# Nanobody variants against the cell wall synthesis protein Wag31

The starting design is a 122-residue nanobody that sits with its framework and CDR2 against a largely helical surface of Wag31 from Pseudonocardiaceae, while CDR3 reaches over neighbouring loops. All structures and binding outcomes described here are computed, not measured.

Target sequence: MPVTAFEARTRQFDRAPIGARGYHEPAVDAFLERVAATLDGDDDLSVSDVHNVAFAKAPLSKRGYDPAAVDAFLRDVEGTLAGLSQSSGYYIAPALEHTHNRKPLWRRR

Starting design: EVQLVESGGGLVQPGGSLRLSCAASGFTFSDFTMSWVRQAPGKGLEWIGEIGTNGITLYNPSLKSLVTISRDNSKNTLYLQMNSLRAEDTATYYCTADDPSSEGSDDGYDYWGQGTTVTVSS

Co-folded model of the target and the binder:
């Protein structure tokens, strides 16, 4: 199913494992609010903006959001903004190894 | 050597406005996500917001209506515009940078300025 504005505003993520550095939670939350606003027609994030967004790491005193969980959700957001249907239809996002591989592509832009 | 130098702080009346600047050197400014963070006396660090390399801004929702972050890559300068200032906005304001090639630092931001102090008082 496409991501809705409500889902973007309420999505909860697991935190990174203790000792690991997750994404800065406030930055992720702020970005998802912009996603939600875009889905409501009140903002103008593009597929490219979602693809290229990068987040600072959380301070060591904070665990931050699990990068894998955030990256997976942002992949669904990209598909929704592109207007794609799910696996029973055509699915362009399988440039997966390029966009969402384990390398920190989100941080290297 | 990376340097971030904030300026523009000072004394301002409640309801007033202030624009802070952060002059950056020692790195390719246009490649870095830049952030503002503040610390009120006796309080912890509070994230204000950030601006990415593509110009996308993200804000702390409690401050979103009061602040605007911008950058001028031709001048290697980050800006924070603050409006409708209140006594609770009294703080030291820090410019920070996140190195895209780094795994980050212990406090989450790779580079920090010395800070500039804003005092909101009648």
């Amino acid at each position: 199913m496409p991501v809705t504005a409500f889902e973007a505003r309420t999505r909860q993520f697991d935190r990174a494992p203790i000792g690991a550095r997750g994404y800065h939670e406030p930055a992720v939350d702020a970005f998802l609010e912009r996603v939600a606003a875009t889905l409501d027609g009140d903002d103008d994030l593009s597929v490219s903006d979602v693809h290229n967004v990068a987040f600072a790491k959380a301070p060591l005193s904070k665990r931050g959001y699990d990068p894998a969980a955030v990256d997976a959700f942002l992949r669904d957001v990209e598909g929704t903004l592109a207007g794609l249907s799910q696996s029973s239809g055509y699915y362009i996002a399988p440039a997966l190894e390029h966009t969402h591989n384990r390398k920190p592509l989100w941080r290297r832009r | 050597e990376v340097q971030l130098v904030e300026s523009g702080g000072g004394l301002v009346q409640p309801g007033g406005s202030l624009r802070l600047s952060c002059a950056a050197s020692g790195f390719t400014f246009s490649d870095f996500t830049m952030s503002w963070v503040r610390q009120a006396p006796g309080k912890g660090l509070e994230w204000i917001g950030e601006i990415g390399t593509n110009g996308i801004t993200l804000y702390n929702p409690s401050l979103k209506s009061l602040v605007t972050i911008s950058r001028d890559n031709s001048k290697n300068t980050l800006y924070l515009q603050m409006n409708s200032l209140r006594a609770e906005d009294t703080a030291t304001y820090y410019c920070t940078a996140d190195d895209p090639s780094s795994e980050g630092s212990d406090d989450g931001y790779d580079y920090w300025g010395q800070g500039t102090t804003v005092t909101v008082s009648s």

Residues are numbered sequentially along each chain, not by an antibody scheme. The binder's framework residue Trp47 lies against target His24, Pro26, Ala27 and Ala30. In CDR2, Ile56 meets target Leu45 and Asp49, the Thr57 backbone hydrogen-bonds to target Arg34, and Leu58 rests on target Ala27, Ala30, Phe31 and Arg34.

In CDR3, Asp98 contacts target Ala56, and the Ser105 backbone hydrogen-bonds to target Arg21. Binder Asp106 lies against target Leu60, with a hydrogen bond between their backbones, and binder Tyr109 hydrogen-bonds to target His24. Each trial alters the working design, meaning the best design so far.

## Trial 1: L58M

With L58M in CDR2, predicted binding is far weaker. The original leucine covers target Ala27, Ala30, Phe31 and Arg34, but the variant cannot be placed reliably, so the methionine's contacts are unknown. Both side chains are hydrophobic, which suggests that this helical patch is sensitive to shape as well as greasiness.

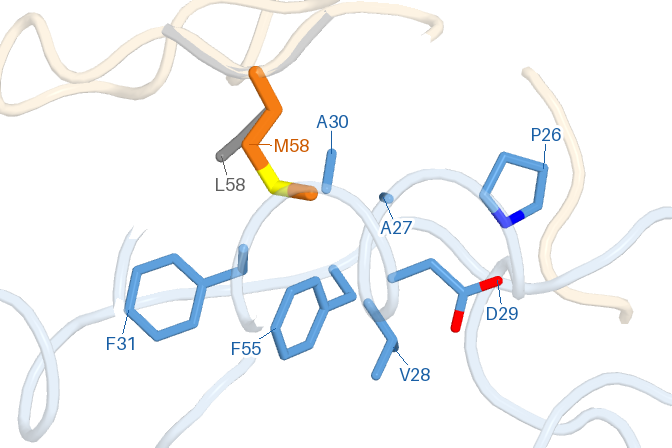
L58M laid onto the earlier pose, with the old side chain gray, the new one orange, and target residues including Ala27, Ala30 and Phe31 blue. Only one of the repeated predictions is pictured each time, with dashes for its possible hydrogen bonds; the text counts only contacts that most of the models share.

## Trial 2: S101W and E103W

Together, S101W and E103W in CDR3 make a much poorer predicted binder. Beforehand, binder Ser101 only grazes target Arg108, and binder Glu103 lightly touches target Arg21 and Lys57. The variant has no dependable pose. Added bulk or the loss of a negative charge near basic residues could be responsible, but the changes are not tested separately.

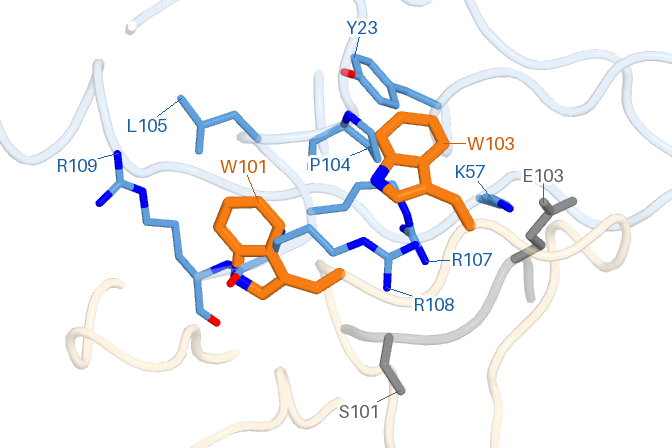
S101W and E103W laid onto the earlier pose, near target Tyr23, Lys57 and Arg108.

## Trial 3: N54G and L58I

The modelled interface deteriorates when CDR2 takes N54G and L58I. Binder Asn54 has a faint contact with target Asp49, whereas glycine makes no lasting one. As the pose shifts, binder Ile58 keeps target Ala27, Ala30 and Phe31 but exchanges Arg34 for Phe55. Either glycine's flexibility or isoleucine's branching close to the backbone might disturb the fit.

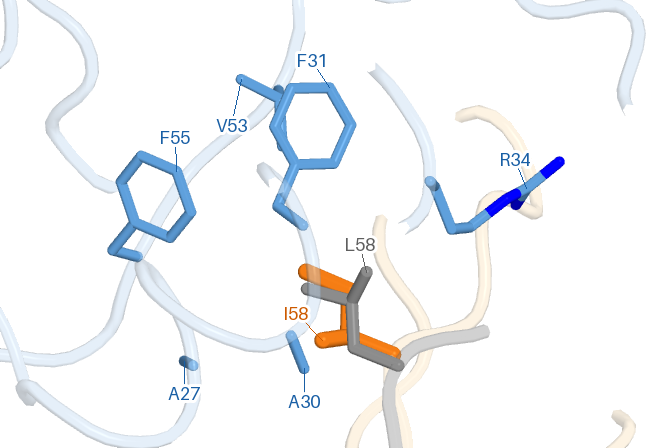
L58I among target Ala27, Ala30, Phe31, Arg34 and Phe55.

## Trial 4: E50Y

The E50Y variant is predicted to bind far worse. Glu50 in CDR2 just reaches target Ala27 and Ala54, and the tyrosine is equally marginal against target Val53 and Ala54. The binder moves, and its Asp98 loses contact with target Ala56. The ring may displace the binder without finding useful packing of its own.

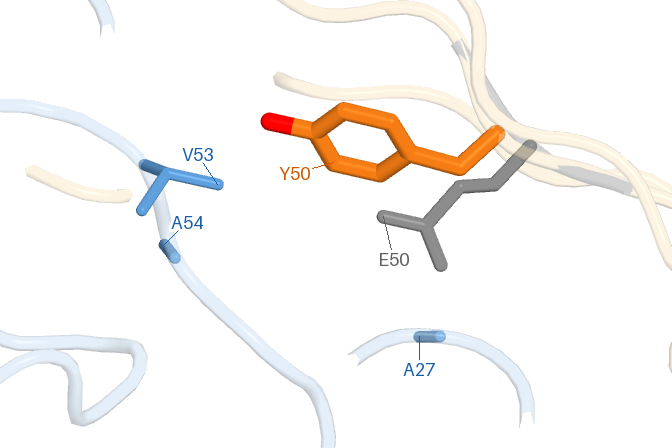
E50Y beside target Ala27, Val53 and Ala54.

## Trial 5: Y109P

Y109P in CDR3 leaves predicted binding about the same, and the change is not kept. The tyrosine's hydrogen bond to target His24 disappears, and proline only brushes target Lys57. Meanwhile, binder Pro100 gains packing against target Ala54. Either the hydrogen bond contributes little or the new contact offsets its loss.

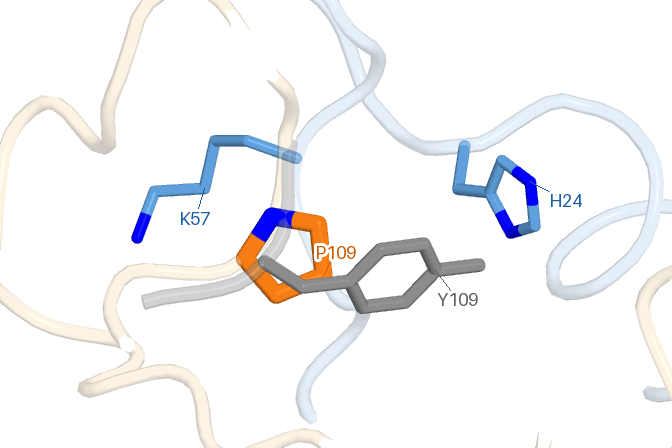
Y109P with target His24 and Lys57.

## Trial 6: I56K and L58W

Predicted binding is much weaker with I56K and L58W in CDR2. Originally, binder Ile56 lies against target Leu45 and Asp49, and binder Leu58 against the helix bearing target Phe31. No trustworthy pose emerges for the variant. A charge and a bulky ring may fit poorly where aliphatic side chains sat, though neither can be blamed alone.

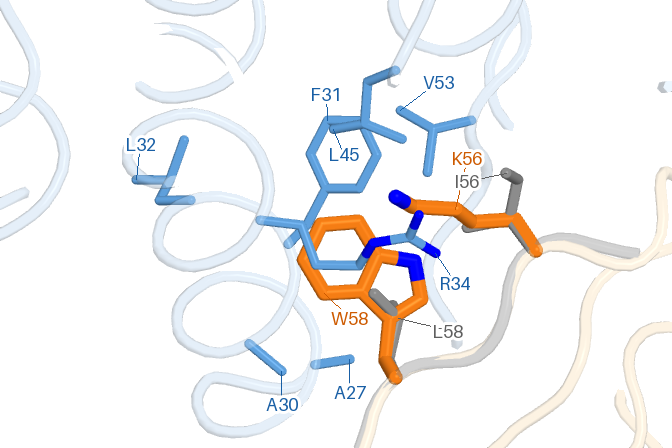
I56K and L58W laid onto the earlier pose, by target Ala30, Phe31, Arg34 and Leu45.

## Trial 7: L58I and S105A

Combining L58I in CDR2 with S105A in CDR3 gives a far poorer predicted binder. The replaced leucine rests on the target helix, and the serine's backbone hydrogen-bonds to target Arg21. The variant's placement is too uncertain to show what becomes of either contact, or which change matters more.

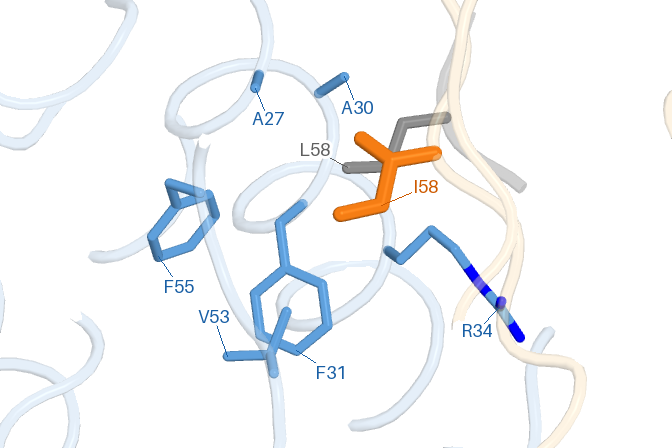
L58I with target Ala27, Ala30, Phe31 and Arg34.

## Trial 8: Y59W and S101K

With Y59W in CDR2 and S101K in CDR3, the modelled interface deteriorates sharply. The tryptophan skims target Ala30 just as the tyrosine does. The serine's slight contact with target Arg108 gives way to a lysine with no stable partner. These small differences do not explain so large a loss.

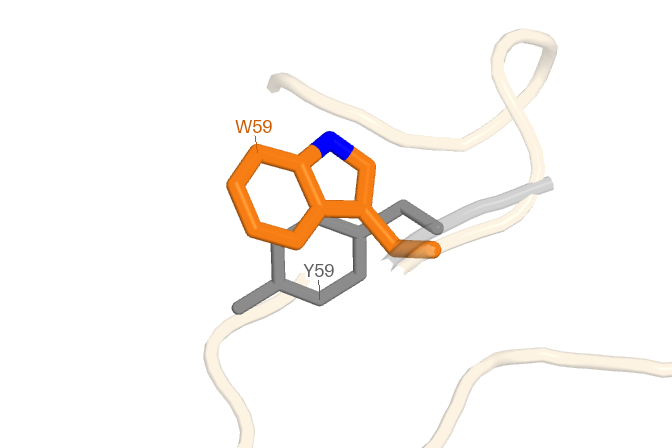
Y59W, with no target residue near enough to be drawn.

## Trial 9: I56L

I56L in CDR2 is predicted to bind better, and this variant becomes the working design. The side chain leaves target Leu45 and Asp49 to lie against target Phe31. The pose shifts, and target Arg102 gains packing from binder Thr33 and salt bridges with binder Glu50 and Asp98. Leucine branches farther from the backbone than isoleucine, which may suit the aromatic ring, although the gain could also come from the new contacts elsewhere.

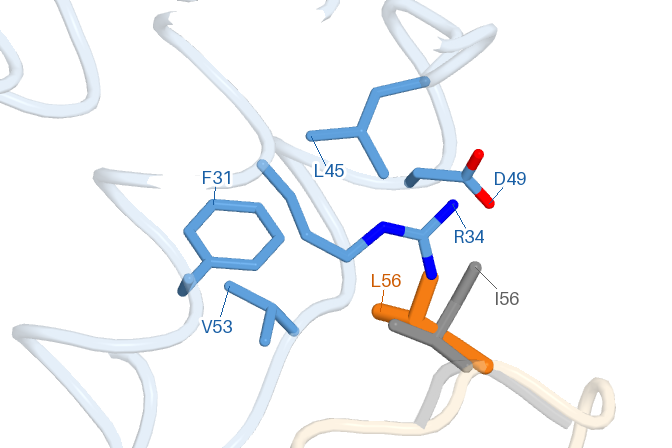
I56L among target Phe31, Leu45 and Asp49.

## Trial 10: N54L

N54L in CDR2 makes predicted binding far weaker. In the working design, binder Asn54 now hydrogen-bonds to target Asp49. Leucine's side chain cannot do so, and it merely grazes target Asn52. Binder Leu56 gains contact with target Val53, but this apparently fails to make up for the polar interaction.

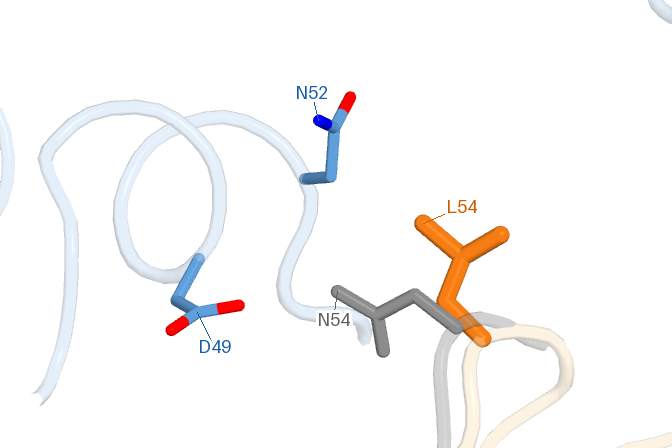
N54L beside target Asp49 and Asn52.

## Trial 11: S101Y and S105Y

The variant carrying S101Y and S105Y in CDR3 is predicted to bind much worse. Binder Ser101 hardly touches target Trp106, while its replacement packs against and hydrogen-bonds to target Arg107. At binder position 105, a backbone hydrogen bond with target Leu60 is exchanged for one to target Arg21.

In the shifted pose, target Arg102 trades its packing with binder Thr33 and salt bridge with binder Glu50 for equivalents with binder Asp98 and Asp110. Binder Pro100 also leaves target Pro104. The rearrangement seems to cost more than the new contacts supply, with each tyrosine's share unknown.

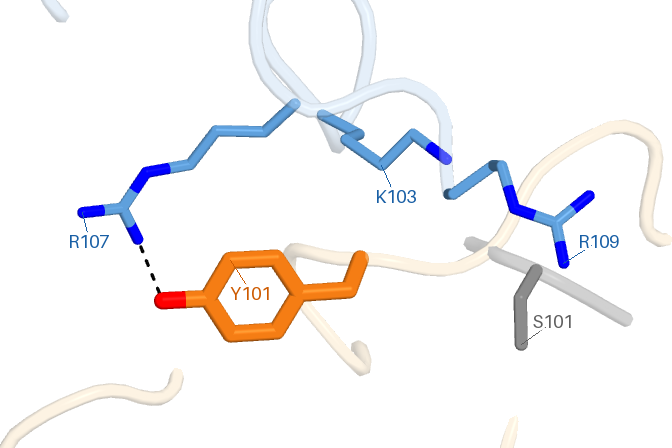
S101Y near target Lys103, Arg107 and Arg109, with the old binder laid onto the new pose.

## Trial 12: D106L and D107E

The modelled interface improves with D106L and D107E in CDR3, and both are carried forward. Binder Asp106 by now only skirts target Pro59, Leu60 and Ser61. Leucine packs against the latter two, and its backbone hydrogen-bonds to target Ser61. Binder residue 107 stays in faint contact with target Pro59, while the backbone of binder Ser102 gains a hydrogen bond to target Arg21. Hydrophobic contact between the leucines is a plausible explanation, but the result belongs to the pair of changes.

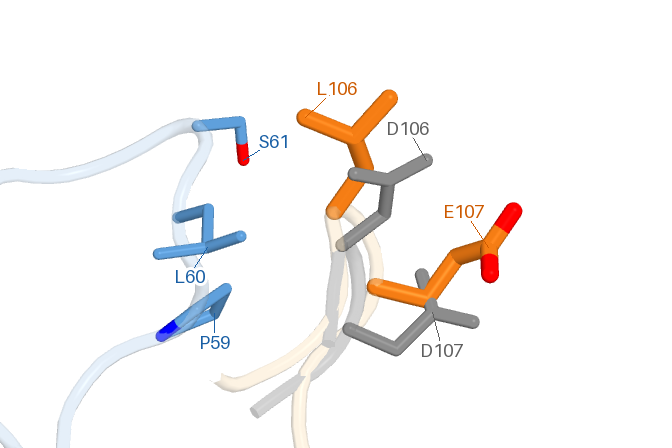
D106L and D107E along target Pro59, Leu60 and Ser61.

## Trial 13: S105A

On its own, S105A in CDR3 yields a poorer predicted binder. The serine shares a backbone hydrogen bond with target Leu60, whereas alanine only brushes target Arg21. The pose moves: binder Leu58 gains target Phe55, but binder Phe27 and Phe32 lose their packing on the target's Pro104–Leu105 stretch. Since alanine has the same backbone groups, serine may help indirectly by shaping the loop.

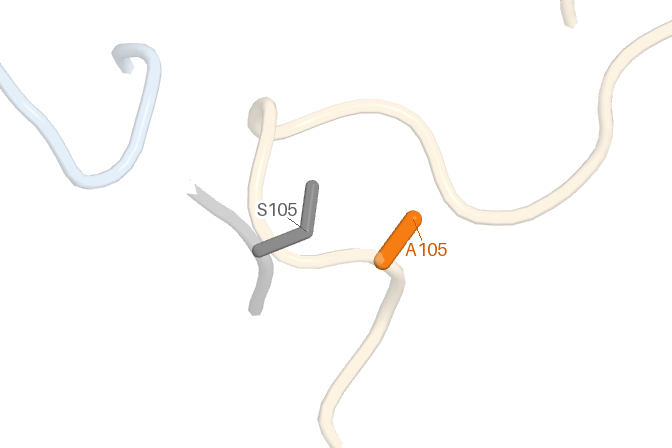
S105A, with the old binder laid onto the new pose and no target residue close enough to draw.

## Trial 14: D98W

Predicted binding is stronger with D98W in CDR3, which joins the working design. The aspartate contacts target Ala56 and forms a salt bridge with target Arg102. Tryptophan gives up that bridge and spreads across target Ala54, Phe55 and Ala56, a nonpolar stretch that probably suits its broad ring.

As the binder resettles, its Pro100 forms a hydrogen bond with target Lys103, backbone to backbone, and its Leu106 backbone bonds to target Arg21. Binder Phe27 loses target Leu105, and binder Phe32 loses target Lys103 and Pro104.

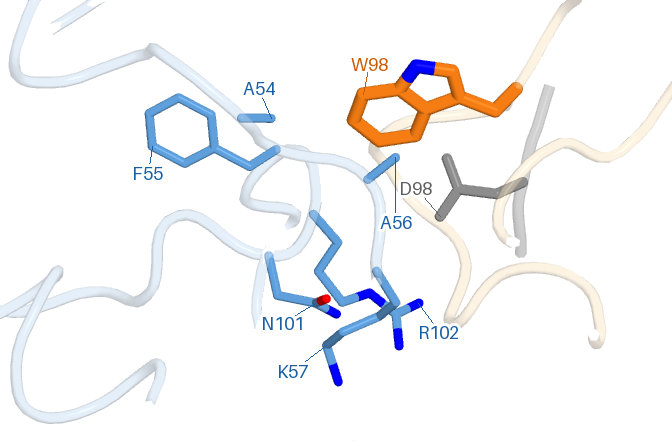
D98W with target Ala54, Phe55, Ala56 and Arg102.

## Trial 15: W98R

W98R causes the modelled interface to deteriorate greatly. Of the tryptophan's partners, arginine retains only target Ala56. The pose shifts, giving CDR3 new contacts with target Lys57 and Pro59, but binder Trp47 leaves target Ala30 and the backbone hydrogen bonds gained with D98W vanish. A long, charged side chain appears to be no substitute for a flat aromatic face here.

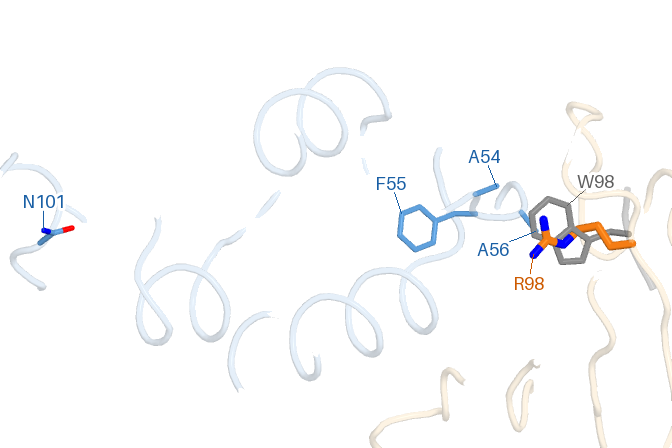
W98R beside target Ala54, Phe55 and Ala56.

## Trial 16: E50T

With E50T in CDR2, the design is predicted to bind worse. At this stage binder Glu50 only lightly touches target Ala27 and Ala54, and threonine has no consistent contact. Binder Asn54 gains a hydrogen bond to target Asp49, while binder Pro100 loses its backbone bond with target Lys103. Glutamate thus outperforms both a larger and a smaller neutral residue. Its charge may matter, though its direct contacts here do not show why.

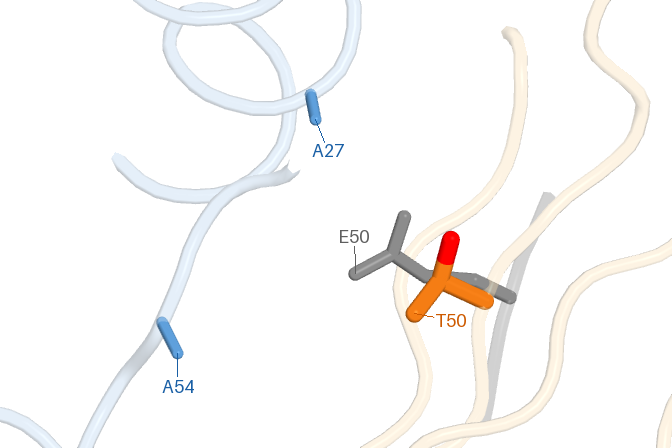
E50T near target Ala27 and Ala54.

## Trial 17: L56W

The L56W variant is a much poorer predicted binder. Leu56 in CDR2 rests against target Phe31 and Asp49, and tryptophan keeps the former while exchanging the latter for target Val53. Binder Leu58 gains target Arg34, but the backbone bond between binder Pro100 and target Lys103 is lost. The larger ring may fit locally at the expense of contacts farther away.

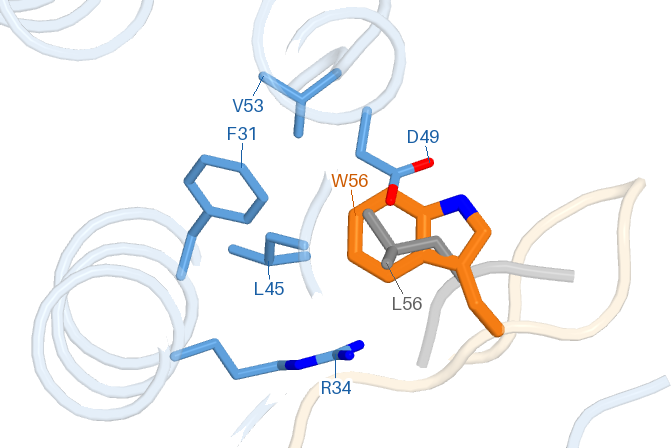
L56W among target Phe31, Asp49 and Val53.

## The final design

The best design overall carries I56L, D98W, D106L and D107E. It is predicted to bind far better than the starting design, and its interface is modelled with confidence.

Final sequence: EVQLVESGGGLVQPGGSLRLSCAASGFTFSDFTMSWVRQAPGKGLEWIGEIGTNGLTLYNPSLKSLVTISRDNSKNTLYLQMNSLRAEDTATYYCTAWDPSSEGSLEGYDYWGQGTTVTVSS

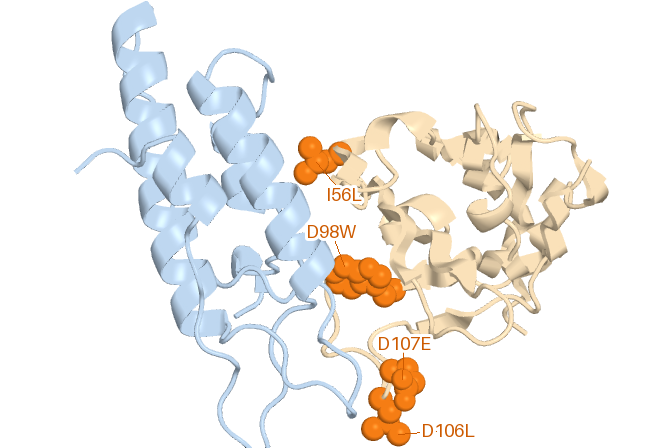
The whole final complex, with the target pale blue, the binder pale orange, and side chains that differ from the start as orange spheres.

## What this target wants from a binder

The predictions favor closely fitted hydrophobic side chains on the target's helical surface. Binder Trp47 covers target His24, Pro26, Ala27 and Ala30, while binder Leu56 and Leu58 share target Phe31. Between the leucines, the binder's Thr57 backbone hydrogen-bonds to target Arg34.

Along the target's loops, they favor tryptophan at binder position 98, lying across target Ala54 to Ala56, and binder Leu106 against target Leu60, tested only together with D107E. Backbone hydrogen bonds tie binder Pro100 to target Lys103, and binder Ser105 and Leu106 to target Arg21.

The predictions also favor keeping the binder's polar Glu50, Asn54 and Ser105, however modest their side-chain contacts look. They argue against methionine at binder position 58, tryptophan at 56 and arginine at 98. Larger residues at binder position 101 also accompany much weaker predicted binding, though always alongside another change. Added bulk is best reserved for places where a nonpolar target surface has room to receive it.